Nanobody Design Against a DUF3775 Domain-Containing Protein

The target was a DUF3775 domain-containing protein from Rhodobacterales.

Target sequence: MLDISLAKIVRVIALAREYGSDGVSTRRYISELNEDEQSSLVALMWVGRGSYAPDDIEEARRLAVAEHTAPTETYLGGEPQLADMLEDGLDAMEINVADAEDHLRERP

Starting nanobody, numbered sequentially along the chain: QVQLVESGGGLVQAGGSLRLSCAASGRPLSSLVVGWFRQAQGKEREFVATITGSRGNTYYTNSVKGRFTISRDDATNTVYLQMNSLKPEDTAIYYCAALPLAAYASISSAEDYDYWGQGTQVTVSS

Folding the sequences together gives this model.
């Protein structure tokens, strides 16, 4: 489902909390993720902010790819509450992940 | 096409409370992100609070956390901003704004909101 490891999501959260979502370290880390990882972060943030239900995470990721126009680190960096939204997304997906464990198991 | 009408502004003493209302028409609140923005004299419009349509998630700018509460009533299609412990620094025109649920938007950025109310003046006297 999401094509990004939990460890990488947590690192983005930690960087955003320490340096800000628009901080140099935060933006650089996001920019070095591959397209699948970047679209997964965007979709997770959209679930976290309440734009998509956890069950719709695949649709959200598809839209993150299809409608992508700006660099992902620029888009996510423009959200001062990025860390909170990603954490809210993880919380929502963990409830769903406990009911449908395949979301994270597809990631080595 | 969404129309937004704010009300509830006025003059209040520091430490007081006001409740702002934003009546929305044209679309149900469940299909919208609704935010409150404010603009003090001579300053840029700034994000205050937002409530998202599907699950009602709320986010606040740091200076109002613990003092302001955004909520909504889907039956009346109305969003509220309860403002407690008001300070002179909260003096501003408060705008209600709405954005259809959209993929690439920033819900904290005024530029991304499509629909705006006329604003309601809040003045907090010292």
């Amino acid at each position: 489902m999401l094509d990004i490891s939990l460890a990488k999501i947590v690192r983005v959260i930690a960087l955003a909390r320490e340096y800000g979502s628009d901080g140099v370290s935060t933006r650089r880390y996001i920019s070095e993720l591959n397209e699948d990882e970047q679209s997964s972060l965007v979709a997770l943030m959209w679930v976290g902010r309440g734009s998509y239900a956890p069950d719709d995470i695949e649709e959200a990721r598809r839209l993150a790819v299809a409608e992508h126009t700006a660099p992902t680190e620029t888009y996510l960096g423009g959200e001062p509450q990025l860390a909170d939204m990603l954490e809210d997304g993880l919380d929502a997906m963990e409830i769903n992940v406990a009911d449908a464990e395949d979301h994270l198991r597809e990631r080595p | 096409q969404v129309q937004l009408v704010e009300s509830g502004g006025g003059l209040v003493q520091a430490g007081g409370s006001l409740r702002l209302s934003c009546a929305a028409s044209g679309r149900p609140l469940s299909s919208l992100v609704v935010g409150w923005f404010r603009q003090a004299q001579g300053k840029e419009r700034e994000f205050v609070a937002t409530i998202t349509g599907s699950r009602g998630n709320t986010y606040y700018t740091n200076s109002v956390k613990g003092r302001f509460t955004i909520s909504r009533d889907d039956a009346t299609n109305t969003v509220y901003l309860q403002m407690n412990s008001l300070k002179p620094e909260d003096t501003a025109i408060y705008y209600c704004a709405a954005l259809p649920l959209a993929a690439y938007a920033s819900i904290s950025s005024a530029e991304d909101y499509d629909y705006w109310g006329q604003g309601t003046q809040v003045t907090v006297s010292s």

All structures and binding outcomes described here were computed, not measured.

1. The first edit, L101S, replaced a CDR3 leucine that rested against target Ser51. It was predicted to be tolerated, but the starting design was retained. Serine made no lasting contact with the target, suggesting that the leucine's packing contributed little.

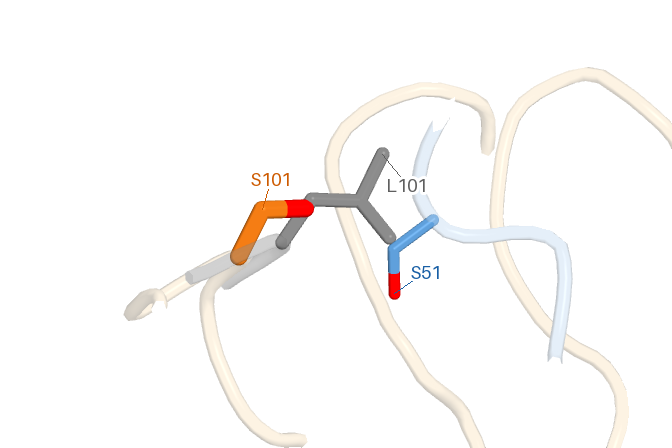
L101S near target Ser51, with the old side chain gray, the new one orange and target residues blue. These views use one predicted model apiece and draw its polar contacts as dashes; only those that persist from model to model count as bonds in the text.

2. S54D changed a CDR2 serine without stable target contacts, while Y104S removed a CDR3 tyrosine that packed against target Val42, Trp46, Ala64, Glu67, His68 and Tyr75 and hydrogen-bonded to the Ala64 backbone. Predicted affinity decreased, and the pair was discarded. No reliable binding mode emerged. Loss of the large ring was the likelier cause, although the edits were not separated.

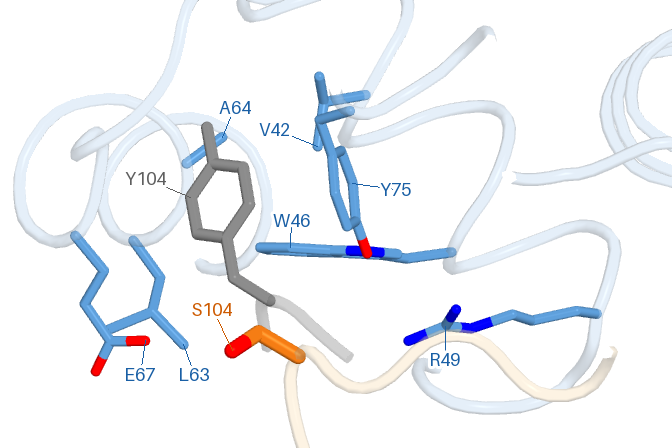
Y104S among target Val42, Trp46, Ala64, Glu67 and Tyr75.

3. Y104M exchanged the same tyrosine, alone, for methionine. The edit was predicted to be severely damaging and was dropped. The complex could not be modelled with confidence, suggesting that a flexible hydrophobic chain could not replace the flat ring and its hydrogen-bonding hydroxyl.

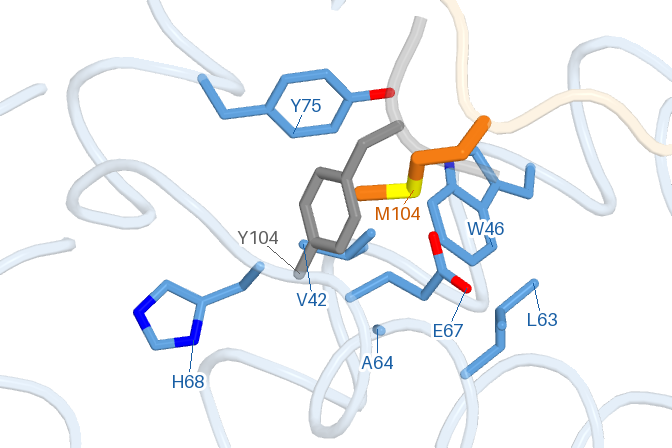
Y104M among target Val42, Trp46, Ala64, His68 and Tyr75.

4. S54N and L101F altered the unengaged CDR2 serine and the leucine beside target Ser51. Predicted affinity was essentially unchanged, so neither was adopted. Asn54 grazed target Gly50 and Ala53, and Phe101 lay against Ser51. Hydrogen bonds from binder Ala102, Ala105 and Ser108 were lost, possibly offsetting any gain.

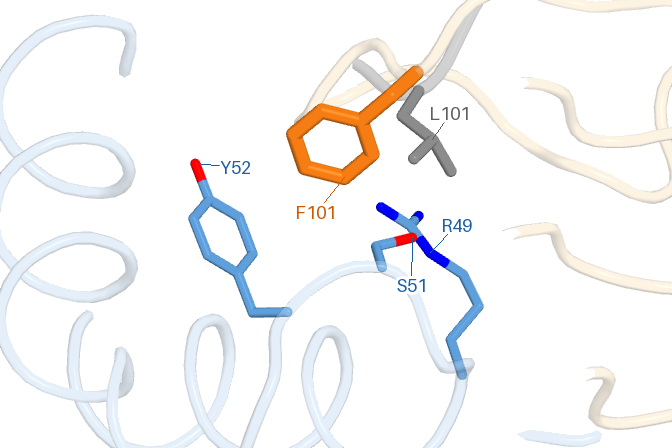
L101F beside target Arg49, Ser51 and Tyr52.

5. A102R and A103P replaced adjacent CDR3 alanines. Both had backbone hydrogen bonds to target Arg49, and Ala103 also bonded to and packed against target Trp46. The pair was predicted to be advantageous and became the best design so far. Arg102 only brushed Arg49, whereas Pro103 packed against target Trp46, Leu63 and Glu67, and the binder's Ile107 backbone gained a hydrogen bond to target Glu79. Broader packing and a stiffer loop may have outweighed the lost bonds, but neither edit was tested alone.

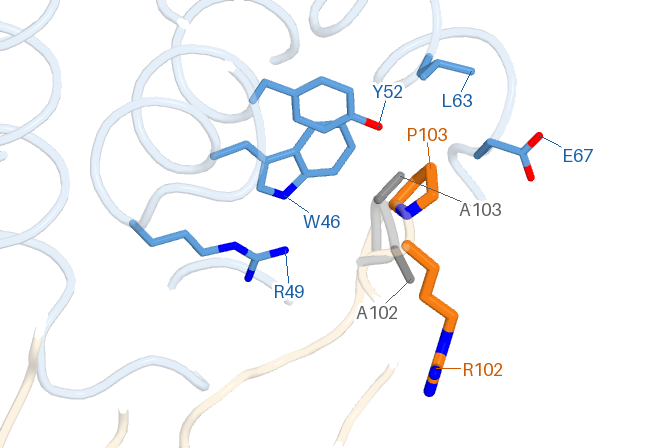
A102R and A103P near target Trp46, Arg49, Leu63 and Glu67.

6. I107R and S108N changed two CDR3 residues that hydrogen-bonded to target Glu79, with Ile107 also lying against target Arg49 and Met85. Predicted affinity fell sharply, and both edits were rejected. No dependable complex was obtained. Arginine may have been repelled by Arg49, or asparagine may have fitted poorly against Glu79.

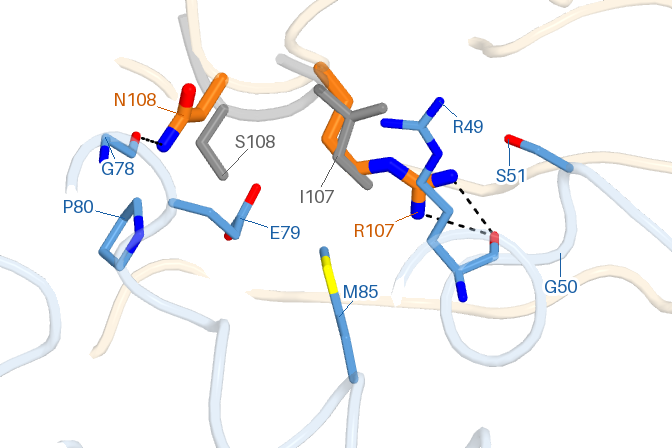
I107R and S108N near target Arg49, Glu79 and Met85.

7. T52K replaced a CDR2 threonine bonded to the backbone of target Arg49, and A105L a CDR3 alanine whose backbone bonded to target Arg49 and Tyr75. The combination was predicted to be highly damaging and was set aside. The nanobody's placement became uncertain. A positive lysine near Arg49 or a poorly fitting branched leucine could each have been responsible.

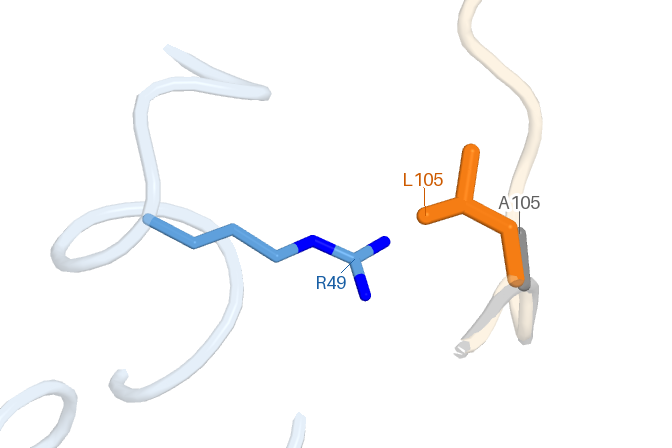
A105L beside target Arg49.

8. L101S again removed the leucine against target Ser51, now in the design carrying Arg102 and Pro103. Predicted affinity held steady, and the best design so far kept its leucine. Serine made only slight contact with Ser51, further evidence that hydrophobic bulk was dispensable here.

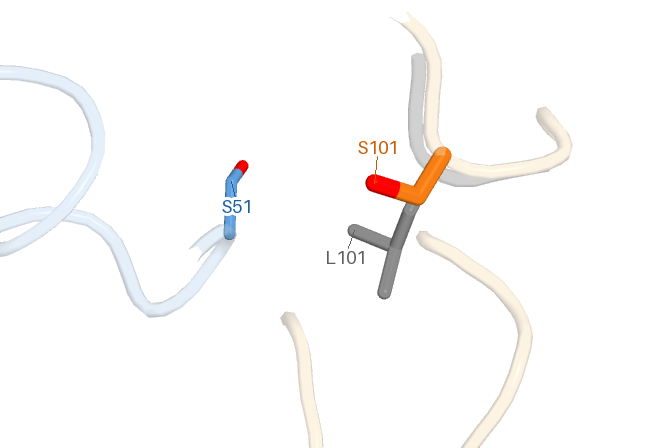
L101S beside target Ser51.

9. T52I removed the hydroxyl near the backbone of target Arg49, and I107A shortened the side chain lying on target Arg49 and Met85. The pair was predicted to be tolerated but was not carried forward. Ile52 packed against target Arg49 and Gly50, while Ala107 just reached Arg49 and Glu79. New packing at one site may have balanced the loss at the other.

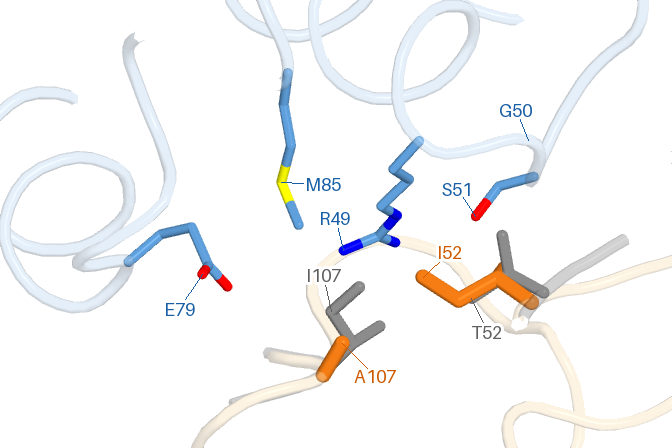
T52I and I107A near target Arg49, Gly50, Glu79 and Met85.

10. Y104I placed isoleucine where the tyrosine ring had lain among target Val42, Trp46 and Tyr75. A large decrease in affinity was predicted, and tyrosine was retained. As with serine and methionine, no credible binding mode remained, implying that the site needed the ring's shape, its hydroxyl or both.

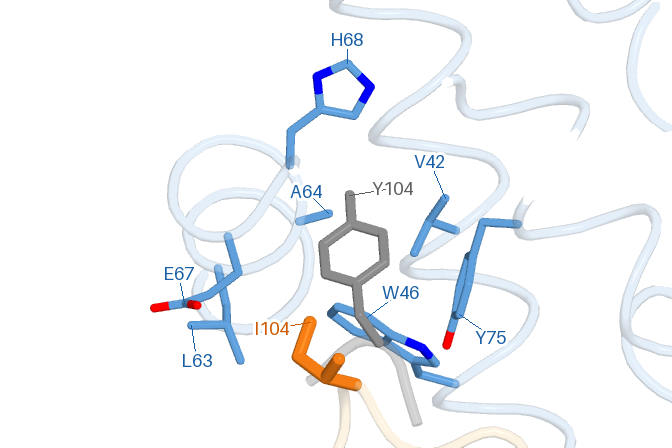
Y104I among target Val42, Trp46, Ala64, His68 and Tyr75.

11. S106D replaced a CDR3 serine that hydrogen-bonded to target Glu79. This was predicted to be damaging and was not kept. Aspartate brought a negative charge close to the glutamate, and the backbone bond from binder Ile107 to Glu79 disappeared. Repulsion between the carboxylates probably disturbed this part of the loop.

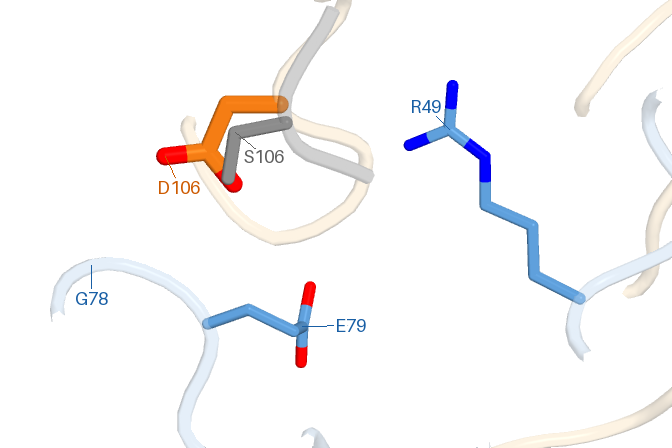
S106D near target Arg49, Gly78 and Glu79.

12. T52I, at the threonine bonded to target Arg49, was paired with I107F, at the isoleucine contacting target Arg49, Met85 and Glu79. Predicted affinity changed little, and the best design so far stood. Ile52 lightly touched target Arg49 and Gly50, Phe107 packed against Arg49, and binder Ser106 lost its bond to Glu79. Position 107 thus appeared to accept nonpolar residues of quite different sizes.

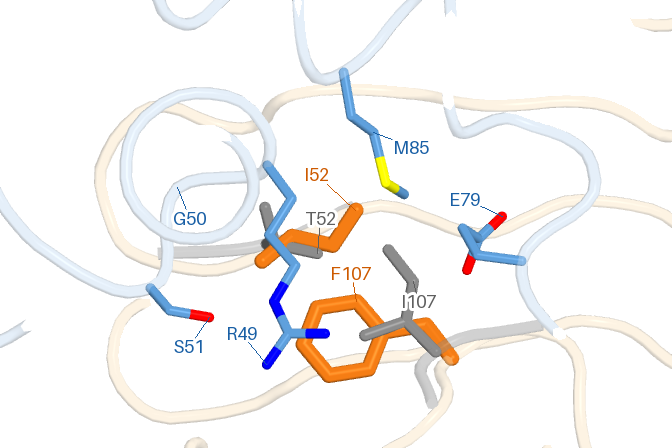
T52I and I107F near target Arg49, Gly50, Glu79 and Met85.

13. S54P introduced proline at a CDR2 serine that now skimmed target Gly50. The edit was predicted to be neutral and was not adopted. Proline made the same marginal contact, as expected of a position at the rim of the interface.

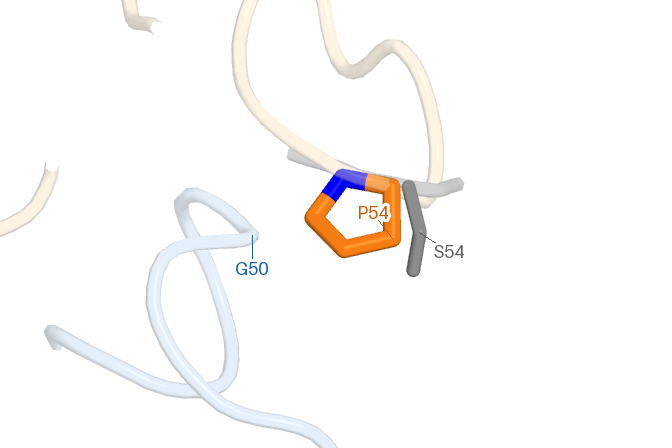
S54P beside target Gly50.

14. R102A reverted the arginine that brushed target Arg49, and A105G removed the methyl group from the alanine bonded to target Arg49 and Tyr75. Predicted affinity decreased steeply, so both were discarded. Ala102 and Gly105 preserved those contacts, and Pro103 gained a backbone bond to Arg49. However, Pro103 lost its packing on target Leu63 and Glu67, as did Ile107 on Arg49. Glycine may have loosened CDR3, though the reversion could also have contributed.

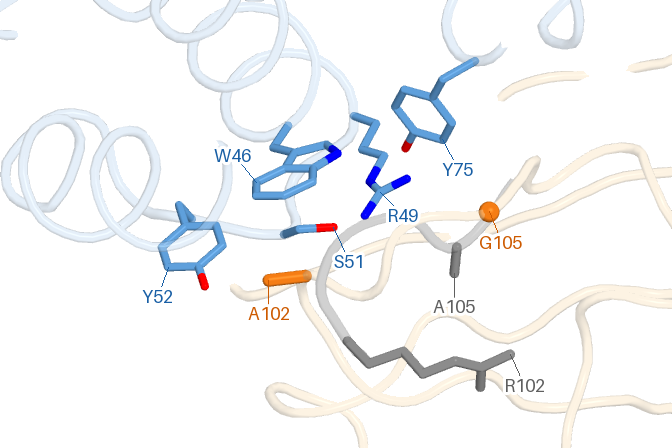
R102A and A105G near target Trp46, Arg49 and Tyr75.

15. Y59R replaced a CDR2 tyrosine that packed against target Arg49, Gln81, Asp84, Met85 and Asp88 and hydrogen-bonded to Asp88 and the Gly48 backbone. A105E accompanied it, at the alanine bonded to target Arg49 and Tyr75. Together they were predicted to be tolerated, and the best design so far remained. Arg59 kept the Gly48 bond and Met85 contact and formed a salt bridge with Asp88, perhaps compensating for lost packing, while neighbouring CDR2 contacts rearranged. Glu105 kept both backbone bonds, so size alone was unlikely to explain the earlier result with leucine.

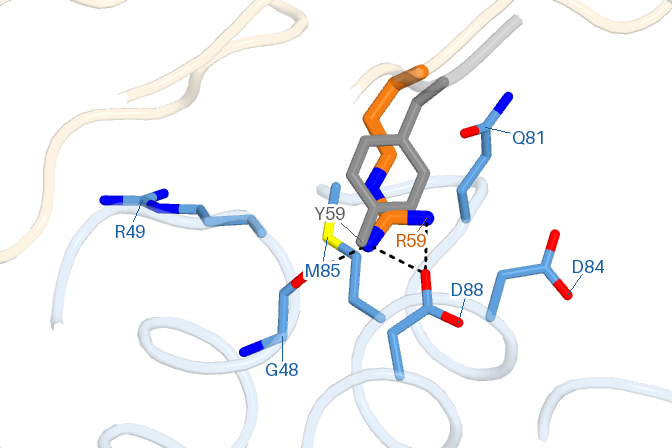
Y59R near target Gly48, Gln81, Asp84, Met85 and Asp88.

16. P103Y exchanged the proline lying against target Trp46, Leu63 and Glu67 for tyrosine. The prediction was of severe damage, and proline stayed. Tyr103 still packed against Trp46 and Leu63 but not Glu67, and binder Arg102 gained a backbone bond to target Arg49. These modest changes did not explain so large a decrease. Since alanine had been accommodated, excess bulk was a plausible cause.

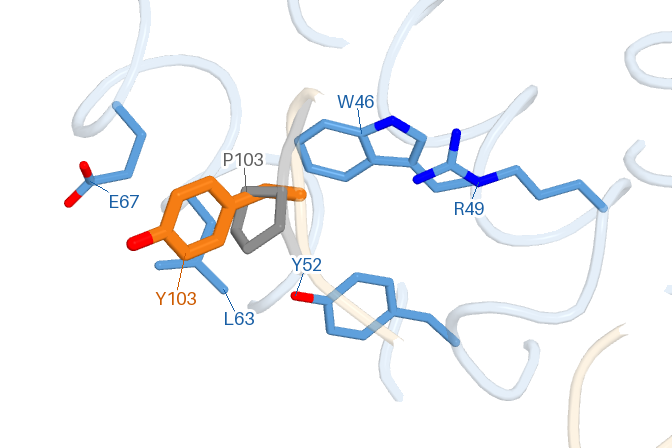
P103Y near target Trp46, Leu63 and Glu67.

17. T52N, at the threonine bonded to the backbone of target Arg49, was combined with L101S, at the leucine against target Ser51. Predicted affinity increased, making this the best design so far. Asn52 kept the Arg49 bond and added one to Ser51, Ser101 grazed Ser51, and binder Asn57 gained packing on target Gly50. Because L101S alone had been neutral in this background, the gain probably came from the asparagine amide, alone or in concert with the serine.

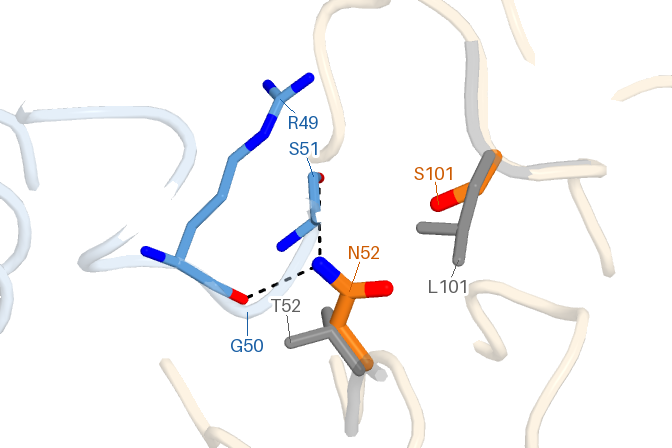
T52N and L101S near target Arg49, Gly50 and Ser51.

18. S101D replaced the newly introduced serine, which scarcely contacted target Ser51. The edit was predicted to be advantageous and was retained. Asp101 formed a salt bridge with target Arg49 and both hydrogen-bonded to and packed against Ser51. Binder Asn52 lost its Ser51 bond, while binder Arg55 settled against target Gly50 and Ala53. Charge pairing probably supplied what leucine, serine and phenylalanine could not.

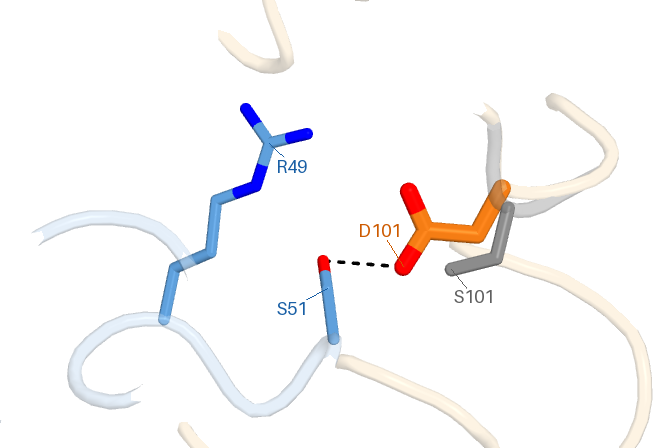
S101D beside target Arg49 and Ser51.

The design from trial 18 was the best overall. It differed from the start by T52N, L101D, A102R and A103P, with a confidently modelled interface and much higher predicted affinity.

Final sequence: QVQLVESGGGLVQAGGSLRLSCAASGRPLSSLVVGWFRQAQGKEREFVATINGSRGNTYYTNSVKGRFTISRDDATNTVYLQMNSLKPEDTAIYYCAALPDRPYASISSAEDYDYWGQGTQVTVSS

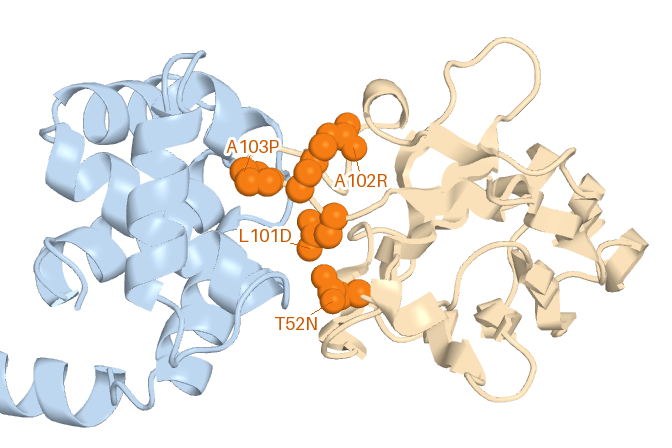
The final complex, with the target pale blue, the binder pale orange and the side chains that differ from the start as orange spheres.

Above all, the predictions favored tyrosine at binder position 104, seated among target Val42, Trp46 and Tyr75, with a compact proline at 103 against Trp46 and Leu63. Around target Arg49 and Ser51, they favored aspartate at 101 and asparagine at 52. Serines at 106 and 108 suited target Glu79, and nonpolar residues suited 107. Tyr59, or an arginine in its place, engaged target Asp88, supported in the final model by framework Tyr60 and Lys65 near target Gln81 and Asp84. Position 54 appeared permissive.

The predictions disfavored non-aromatic replacements at 104, a bulky ring at 103 and negative charge at 106. Positive residues at 52 or 107, glycine or leucine at 105 and asparagine at 108 were also suspect, although each was tested only alongside another edit.